Substitutions in a Four-Helix Minibinder Against a Rhodanese-Like Domain

The target was a rhodanese-like domain-containing protein from Formosa, a member of a widespread fold family often associated with sulfur transfer. The sequence used may be one domain of a longer protein.

Target sequence: MGLLDFLFRKQKRDIEHFKSKGAIILDVRTPKEYKKDHIIGSENVPIDQLQQKKSTLKKAQKPFIVCCASGVRSAKAVKFLLLNGIEATNGGSYKSLKKIL

The starting design was a minibinder of 74 residues built from helices.

Starting design: HLTIEEFEEMFEEALEENDDPYDAVLVVIRFIFQSEVSEETLKEIVRKLREFIKNNPFKKKEVKKLLKLIEDLQ

In the modelled complex, the starting design sat against the target's N-terminal segment (G2 to Q11) and a second patch formed by S70 to K79 with N90 and G92. Binder helix 1 lay along the N-terminal segment: E6 and E9 packed against target L3, M10 against L4, and E13 against G2 and L4, while the side chains of E9 and E13 also hydrogen-bonded to target backbone. Helix 2 supplied the centre. Its F31 was buried among L4, L7 and F8, V27 met L4 and F8, L26 met V72, and F33 lay on A75 and K76. Next to them, R30 and Q34 hydrogen-bonded to the target. Helix 4 closed the edge, with L69 on V72 and D72 in a salt bridge with K76. Both the structures and the changes in binding reported here were computed by a model that scores predicted interfaces; nothing was measured in the laboratory. Each variant was compared with the best design so far, called the reference.

The first variant carried D72Y, on helix 4. In the starting design, D72 packed against target K76 and formed a salt bridge with it. Computed binding went down by a large margin, and the starting design remained the reference. The model did not place Y72 reliably, so no new contacts could be read. Tyrosine has no negative charge to pair with the lysine, which probably accounts for at least part of the loss.

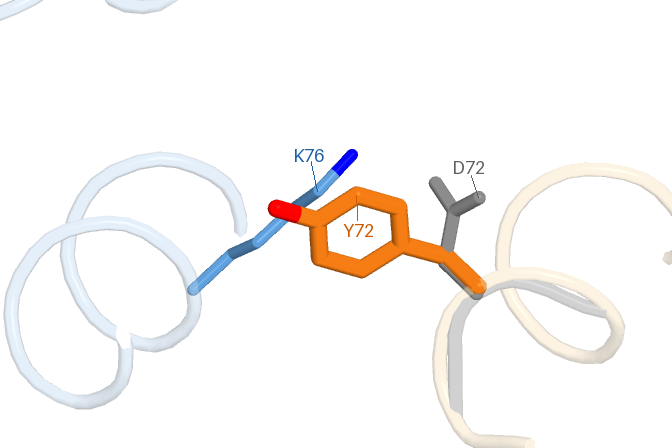
Close-up of D72Y laid onto the earlier design's pose, with the old side chain in gray, the new one in orange and target residue K76 in blue. Here and below, any dashes link polar atoms that lie close in one sampled model; the text counts only contacts that most of the models share.

The next variant combined E13D on helix 1 with R30Q on helix 2. E13 had packed on target G2 and L4 and hydrogen-bonded to the backbone of L3, L4 and D5; R30 had hydrogen-bonded to Q11 and to the backbone of S70, and packed on G71. This variant ranked better, and both substitutions were carried into a new reference. D13 kept its hydrogen bonds to the backbone of L3 and L4, and Q30 bonded to Q11 and N90 while packing on G71 and V72. M10 lost its packing on L4. Glutamine's uncharged amide may suit the polar Q11 and N90, but the two substitutions were not separated, so neither can be credited alone.

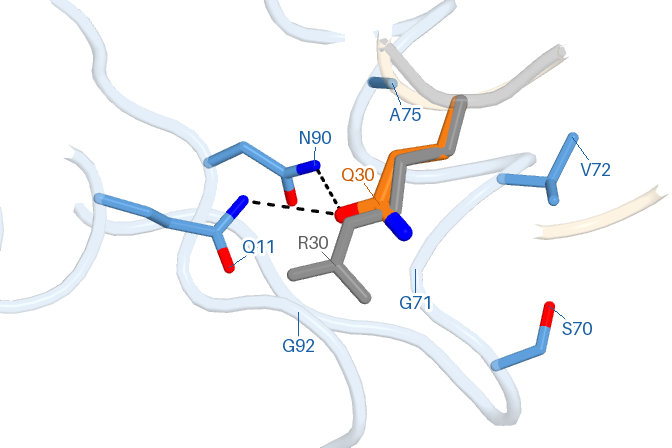
Close-up of R30Q, with target residues Q11, S70, G71, V72, A75, N90 and G92.

E17Q and F31M were then introduced together. E17 made only marginal contact with target L4, whereas F31 was packed among L4, L7 and F8. The modelled interaction became much weaker, and the reference was unchanged. Neither new side chain was positioned with confidence. The loss of an aromatic ring from a greasy pocket is the likelier cause, given how little E17 touched, though the pair was tested only together.

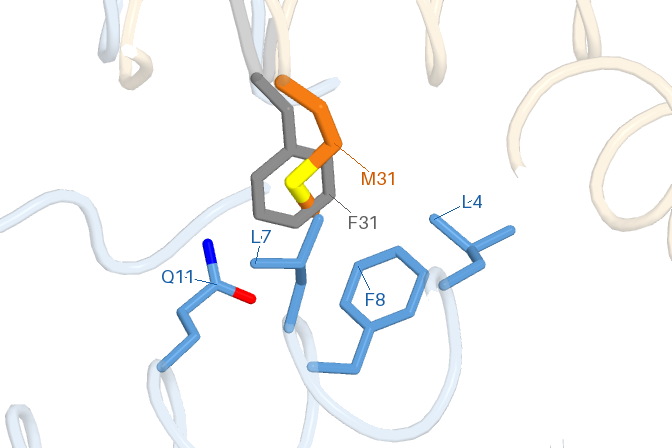
Close-up of F31M, with target residues L4, L7, F8 and Q11.

Position 30 was revisited with Q30Y. In the reference, Q30 hydrogen-bonded to target Q11 and N90 and packed on G71 and V72. The variant was predicted to bind far worse and was not adopted. No dependable position emerged for Y30. Tyrosine is much bulkier than glutamine, and may not fit the space beside G71.

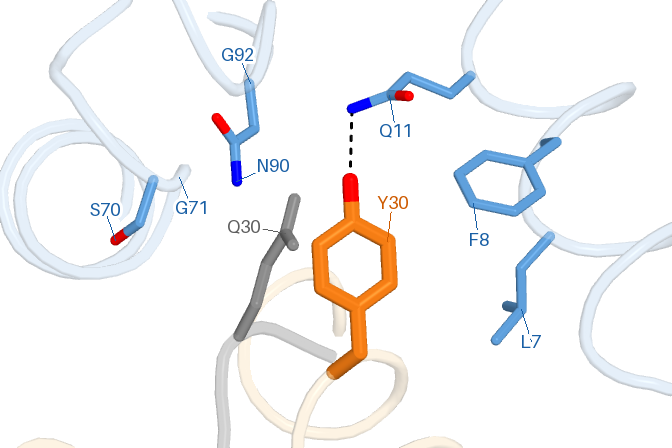
Close-up of Q30Y, with target residues L7, F8, Q11, S70, G71, N90 and G92.

L26F altered the helix 2 residue that packed on target V72. It was predicted to be strongly deleterious, leaving the reference in place. The model gave F26 no trustworthy placement. Both side chains are hydrophobic, so the larger size of phenylalanine is the plainest explanation.

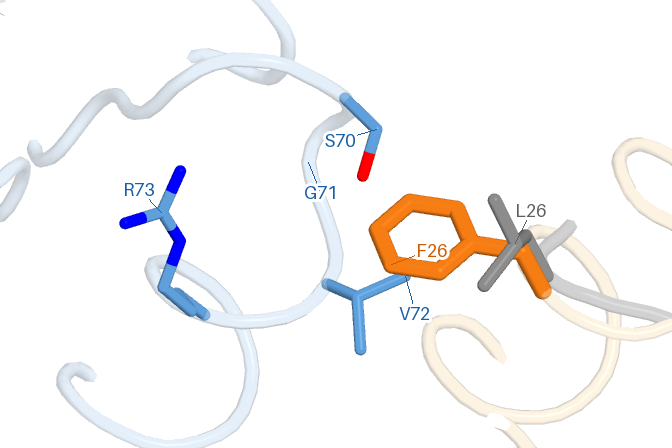
Close-up of L26F laid onto the earlier design's pose, with target residues S70, G71, V72 and R73.

D72K returned to the salt bridge between binder D72 and target K76, this time reversing the charge. Computed binding dropped sharply, and D72 was retained. K72 could not be placed reliably. A lysine facing a lysine would be expected to repel, and the result agrees with that of D72Y: both substitutions removed the acid.

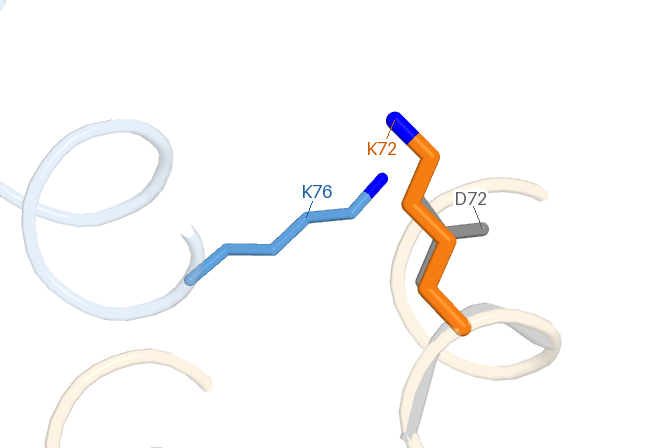
Close-up of D72K laid onto the earlier design's pose, with target residue K76.

E9Q changed a helix 1 residue whose side chain hydrogen-bonded to the backbone of target L3 and packed on the same residue. The variant ranked far worse, so the reference stood. Q9 had no well-defined position in the model. Glutamine is close to glutamate in size and can still hydrogen-bond, which leaves the lost negative charge as the main difference. The listed contacts show no charged partner for E9, however, and do not fully explain so large a drop.

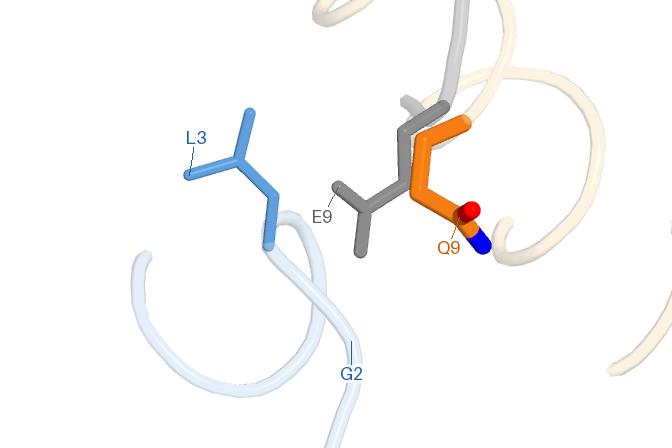
Close-up of E9Q, with target residues G2 and L3.

L69H replaced a helix 4 leucine that packed on target V72. Here the modelled interaction became stronger, and H69 was carried forward in a new reference. The histidine still packed on V72. Elsewhere, Q34 lost its hydrogen bond to Q11, and binder K68 came near target K76, a pairing of like charges. Neither shift looks helpful, so the contacts do not explain the gain.

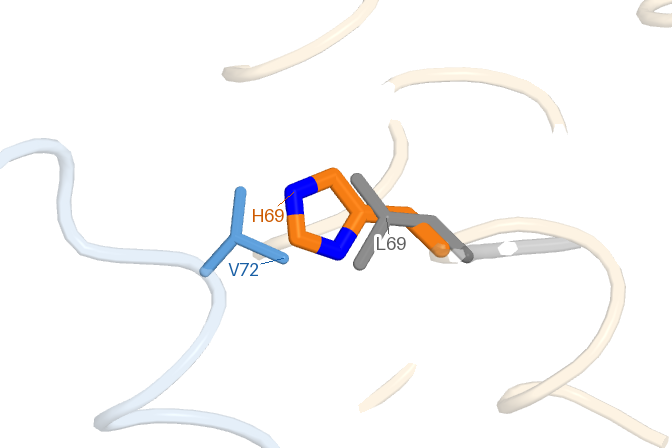
Close-up of L69H, with target residue V72.

Q30M was tested next as a single substitution. Q30 still hydrogen-bonded to target Q11 and N90 and packed on G71. The prediction was strongly deleterious, and Q30 stayed. M30 was not confidently placed. Methionine cannot replace the hydrogen bonds of the glutamine amide, a probable cost in this setting.

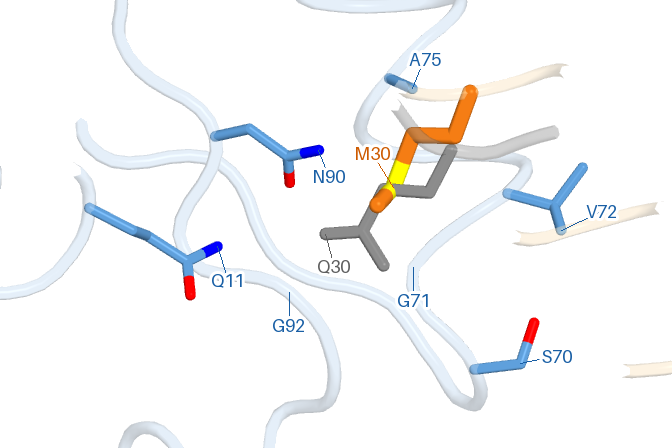
Close-up of Q30M, with target residues Q11, S70, G71, V72, A75, N90 and G92.

A triple variant joined D13F, Q30I and F31I. D13 had bonded to the backbone of target L3 and L4 and packed on L4, Q30 had engaged Q11, N90 and G71, and F31 had filled the space among L4, L7 and F8. Computed binding went down steeply, and none of the three was kept. No reliable contacts were modelled for the new residues. Together they removed two polar side chains and an aromatic ring, but the share of each is unknown.

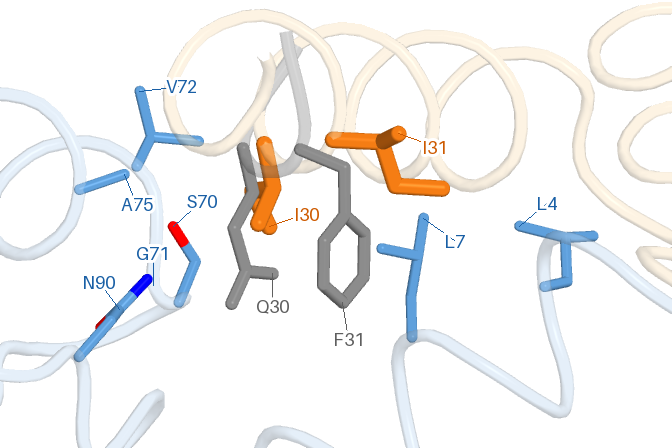
Close-up of Q30I and F31I, with target residues L4, L7, S70, G71, V72, A75 and N90.

D13I was paired with Q34S. D13 held the backbone of target L3 and L4, while Q34 hydrogen-bonded to N90 and packed on N90 and A75. The pair was predicted to bind much worse, and the reference did not change. Both new side chains lacked a confident placement. Isoleucine cannot make the aspartate's hydrogen bonds, and serine is shorter than glutamine; either could have contributed.

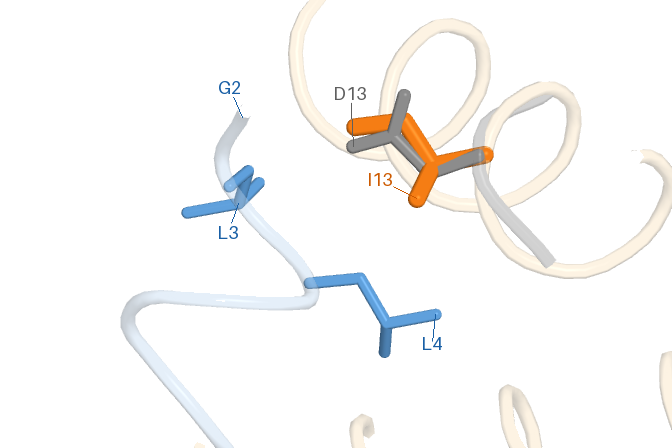
Close-up of D13I laid onto the earlier design's pose, with target residues G2, L3 and L4.

E9Q and L26F then reappeared together, joined by F33V. E9 packed on target L3, L26 on V72, and F33 across V72, A75 and K76. The variant ranked far below the reference and was dropped. Again, the model offered no firm position for the new side chains. Since E9Q and L26F had each been strongly unfavorable alone, the result says little about F33V itself.

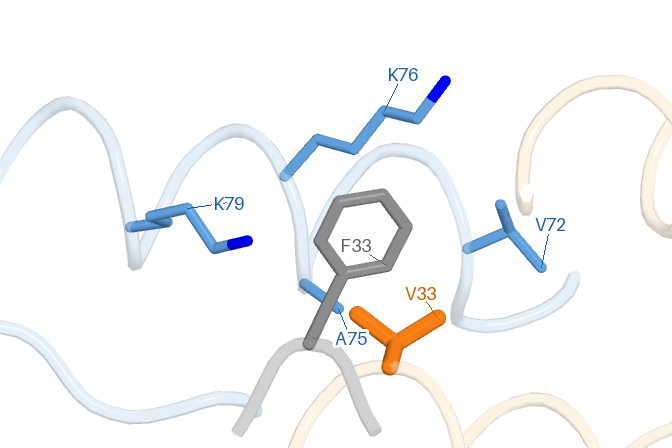
Close-up of F33V, with target residues V72, A75, K76 and K79.

Q30M was next combined with E39P on helix 3 and K64A on helix 4. Q30 had its bonds to target Q11 and N90 and its packing on G71; E39 and K64 had no steady contact with the target. Computed binding was much lower, and the reference was retained. This time M30 could be seen packing on F8, G71, V72 and A75, and M10 regained L4. In exchange, E9 lost its packing on L3, D13 lost its bond to the L4 backbone, and the K68–K76 proximity disappeared. Proline tends to disrupt helices, so E39P may have added to the cost already predicted for Q30M.

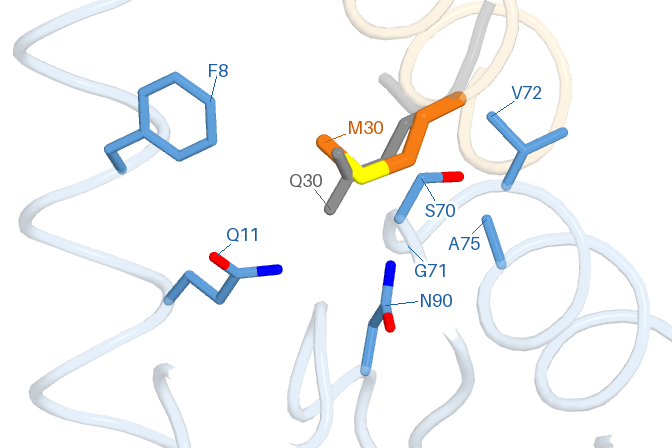
Close-up of Q30M, with target residues F8, Q11, S70, G71, V72, A75 and N90.

V27R placed an arginine on helix 2 where valine had packed on target L4 and F8. The modelled interaction weakened greatly, and V27 was kept. R27 still packed on F8 but no longer on L4, and Q30 lost its hydrogen bond to N90. A charged side chain between two hydrophobic residues is a likely mismatch.

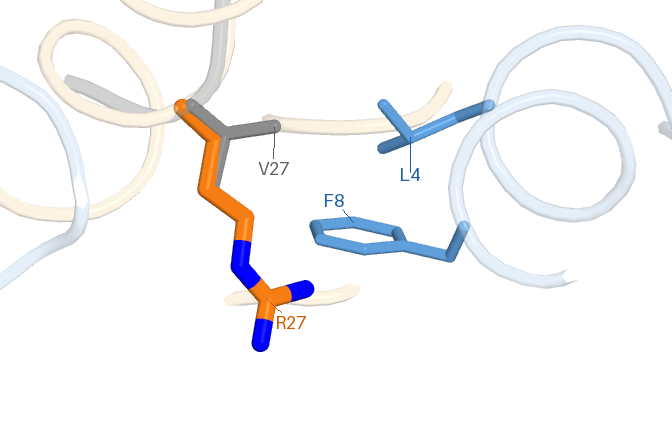
Close-up of V27R, with target residues L4 and F8.

M10L, D13E and Q30M were made together. M10 only grazed target L3, L4 and L7; D13 bonded to the backbone of L3 and L4; Q30 bonded to Q11 and N90. This combination also ranked far worse, leaving the reference as it was. None of the new residues was reliably positioned. Q30M had already been strongly unfavorable alone, so the effects of M10L and D13E remain unresolved.

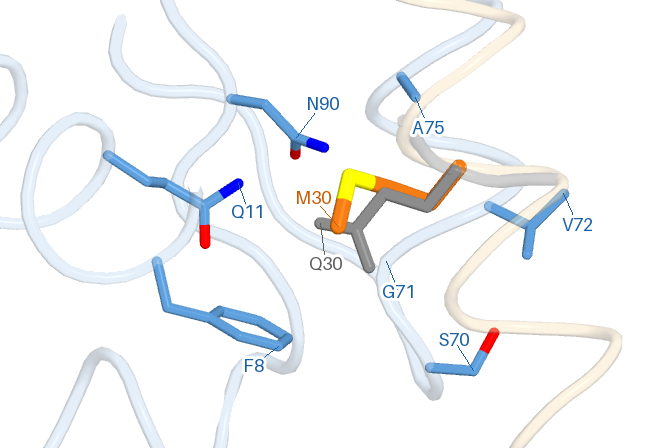
Close-up of Q30M laid onto the earlier design's pose, with target residues F8, Q11, S70, G71, V72, A75 and N90.

Another triple variant held E6M, L26N and Q30M. E6 packed on target L3, L26 on V72, and Q30 on G71 with hydrogen bonds to Q11 and N90. Computed binding went up, and all three substitutions entered a new reference. M6 still packed on L3, N26 reached S70 as well as V72, and M30 packed on F8 and G71. Q34 regained its hydrogen bond to Q11, which may partly offset those lost from position 30. Because Q30M alone had been unfavorable, its acceptance here seems to depend on E6M, L26N or both.

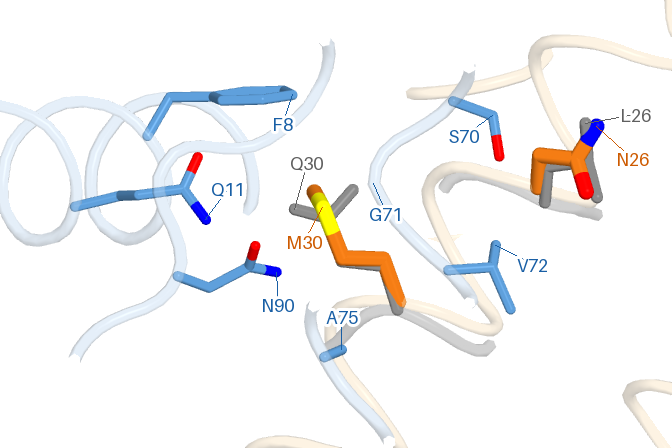
Close-up of Q30M and L26N, with target residues F8, Q11, S70, G71, V72, A75 and N90.

F33L and Q34D changed neighbouring residues on helix 2. F33 packed on target V72, A75 and K76; Q34 hydrogen-bonded to Q11 and N90 and packed on A75 and N90. The pair was predicted to be strongly deleterious, and the reference held. L33 kept V72 and A75 but lost K76, while D34 made only slight contact with A75 and N90. The shorter, charged aspartate probably served this polar site less well than glutamine, although F33L may share the blame.

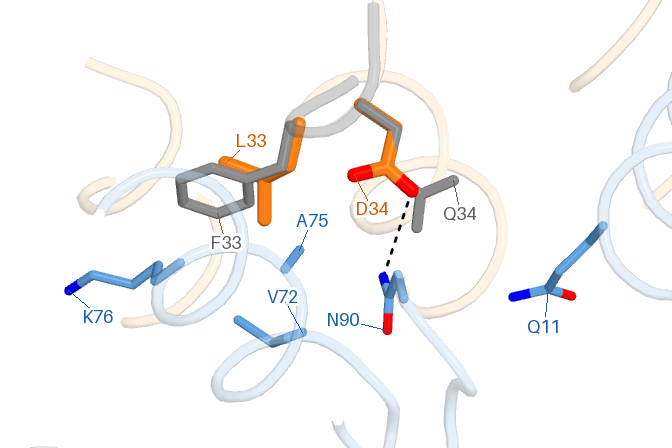
Close-up of F33L and Q34D, with target residues Q11, V72, A75, K76 and N90.

The best design overall was therefore the one that carried E6M, E13D, L26N, R30M and L69H relative to the start. It ranked far better than the starting design, and its interface was predicted with confidence.

Final design: HLTIEMFEEMFEDALEENDDPYDAVNVVIMFIFQSEVSEETLKEIVRKLREFIKNNPFKKKEVKKLLKHIEDLQ

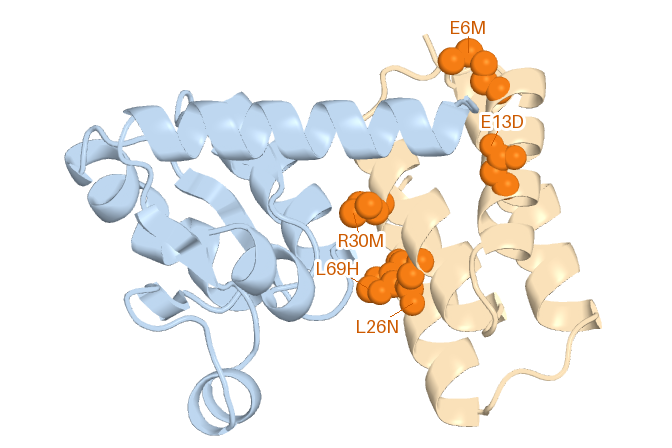
The whole final complex, with the target in pale blue, the binder in pale orange and the side chains that differ from the start shown as orange spheres.

Taken together, the predictions favor a binder whose second helix presents a hydrophobic face to this target, flanked by well-placed polar and acidic side chains. At position 31, phenylalanine among target L4, L7 and F8 is favored over methionine or isoleucine, and at position 33 phenylalanine over V72, A75 and K76 is favored over valine or leucine, though these replacements were tested only in combinations. Position 27 should stay small and hydrophobic; arginine was unfavorable there by itself. Position 34 appears to want glutamine, which can reach both Q11 and N90, while serine and aspartate appeared only in losing pairs.

Acids matter at the edges. D72 opposite K76 is the clearest case, since neither tyrosine nor lysine was tolerated. E9 beside L3 is also favored over glutamine. An acid at position 13 can bond to the backbone of L3 and L4, and the hydrophobic replacements there fell in losing combinations; the choice between aspartate and glutamate is not settled.

Other positions depend on context. Position 30 accepted glutamine alongside E13D, and methionine only alongside E6M and L26N; tyrosine failed alone, and isoleucine in a combination. At position 26, phenylalanine is best avoided, while asparagine was accepted as part of a set. Histidine at position 69 is favored over leucine beside V72, for reasons the contacts do not show. The predictions thus advise against bulky aromatics at positions 26 and 30, a charge at position 27 and the loss of the acids at positions 9 and 72.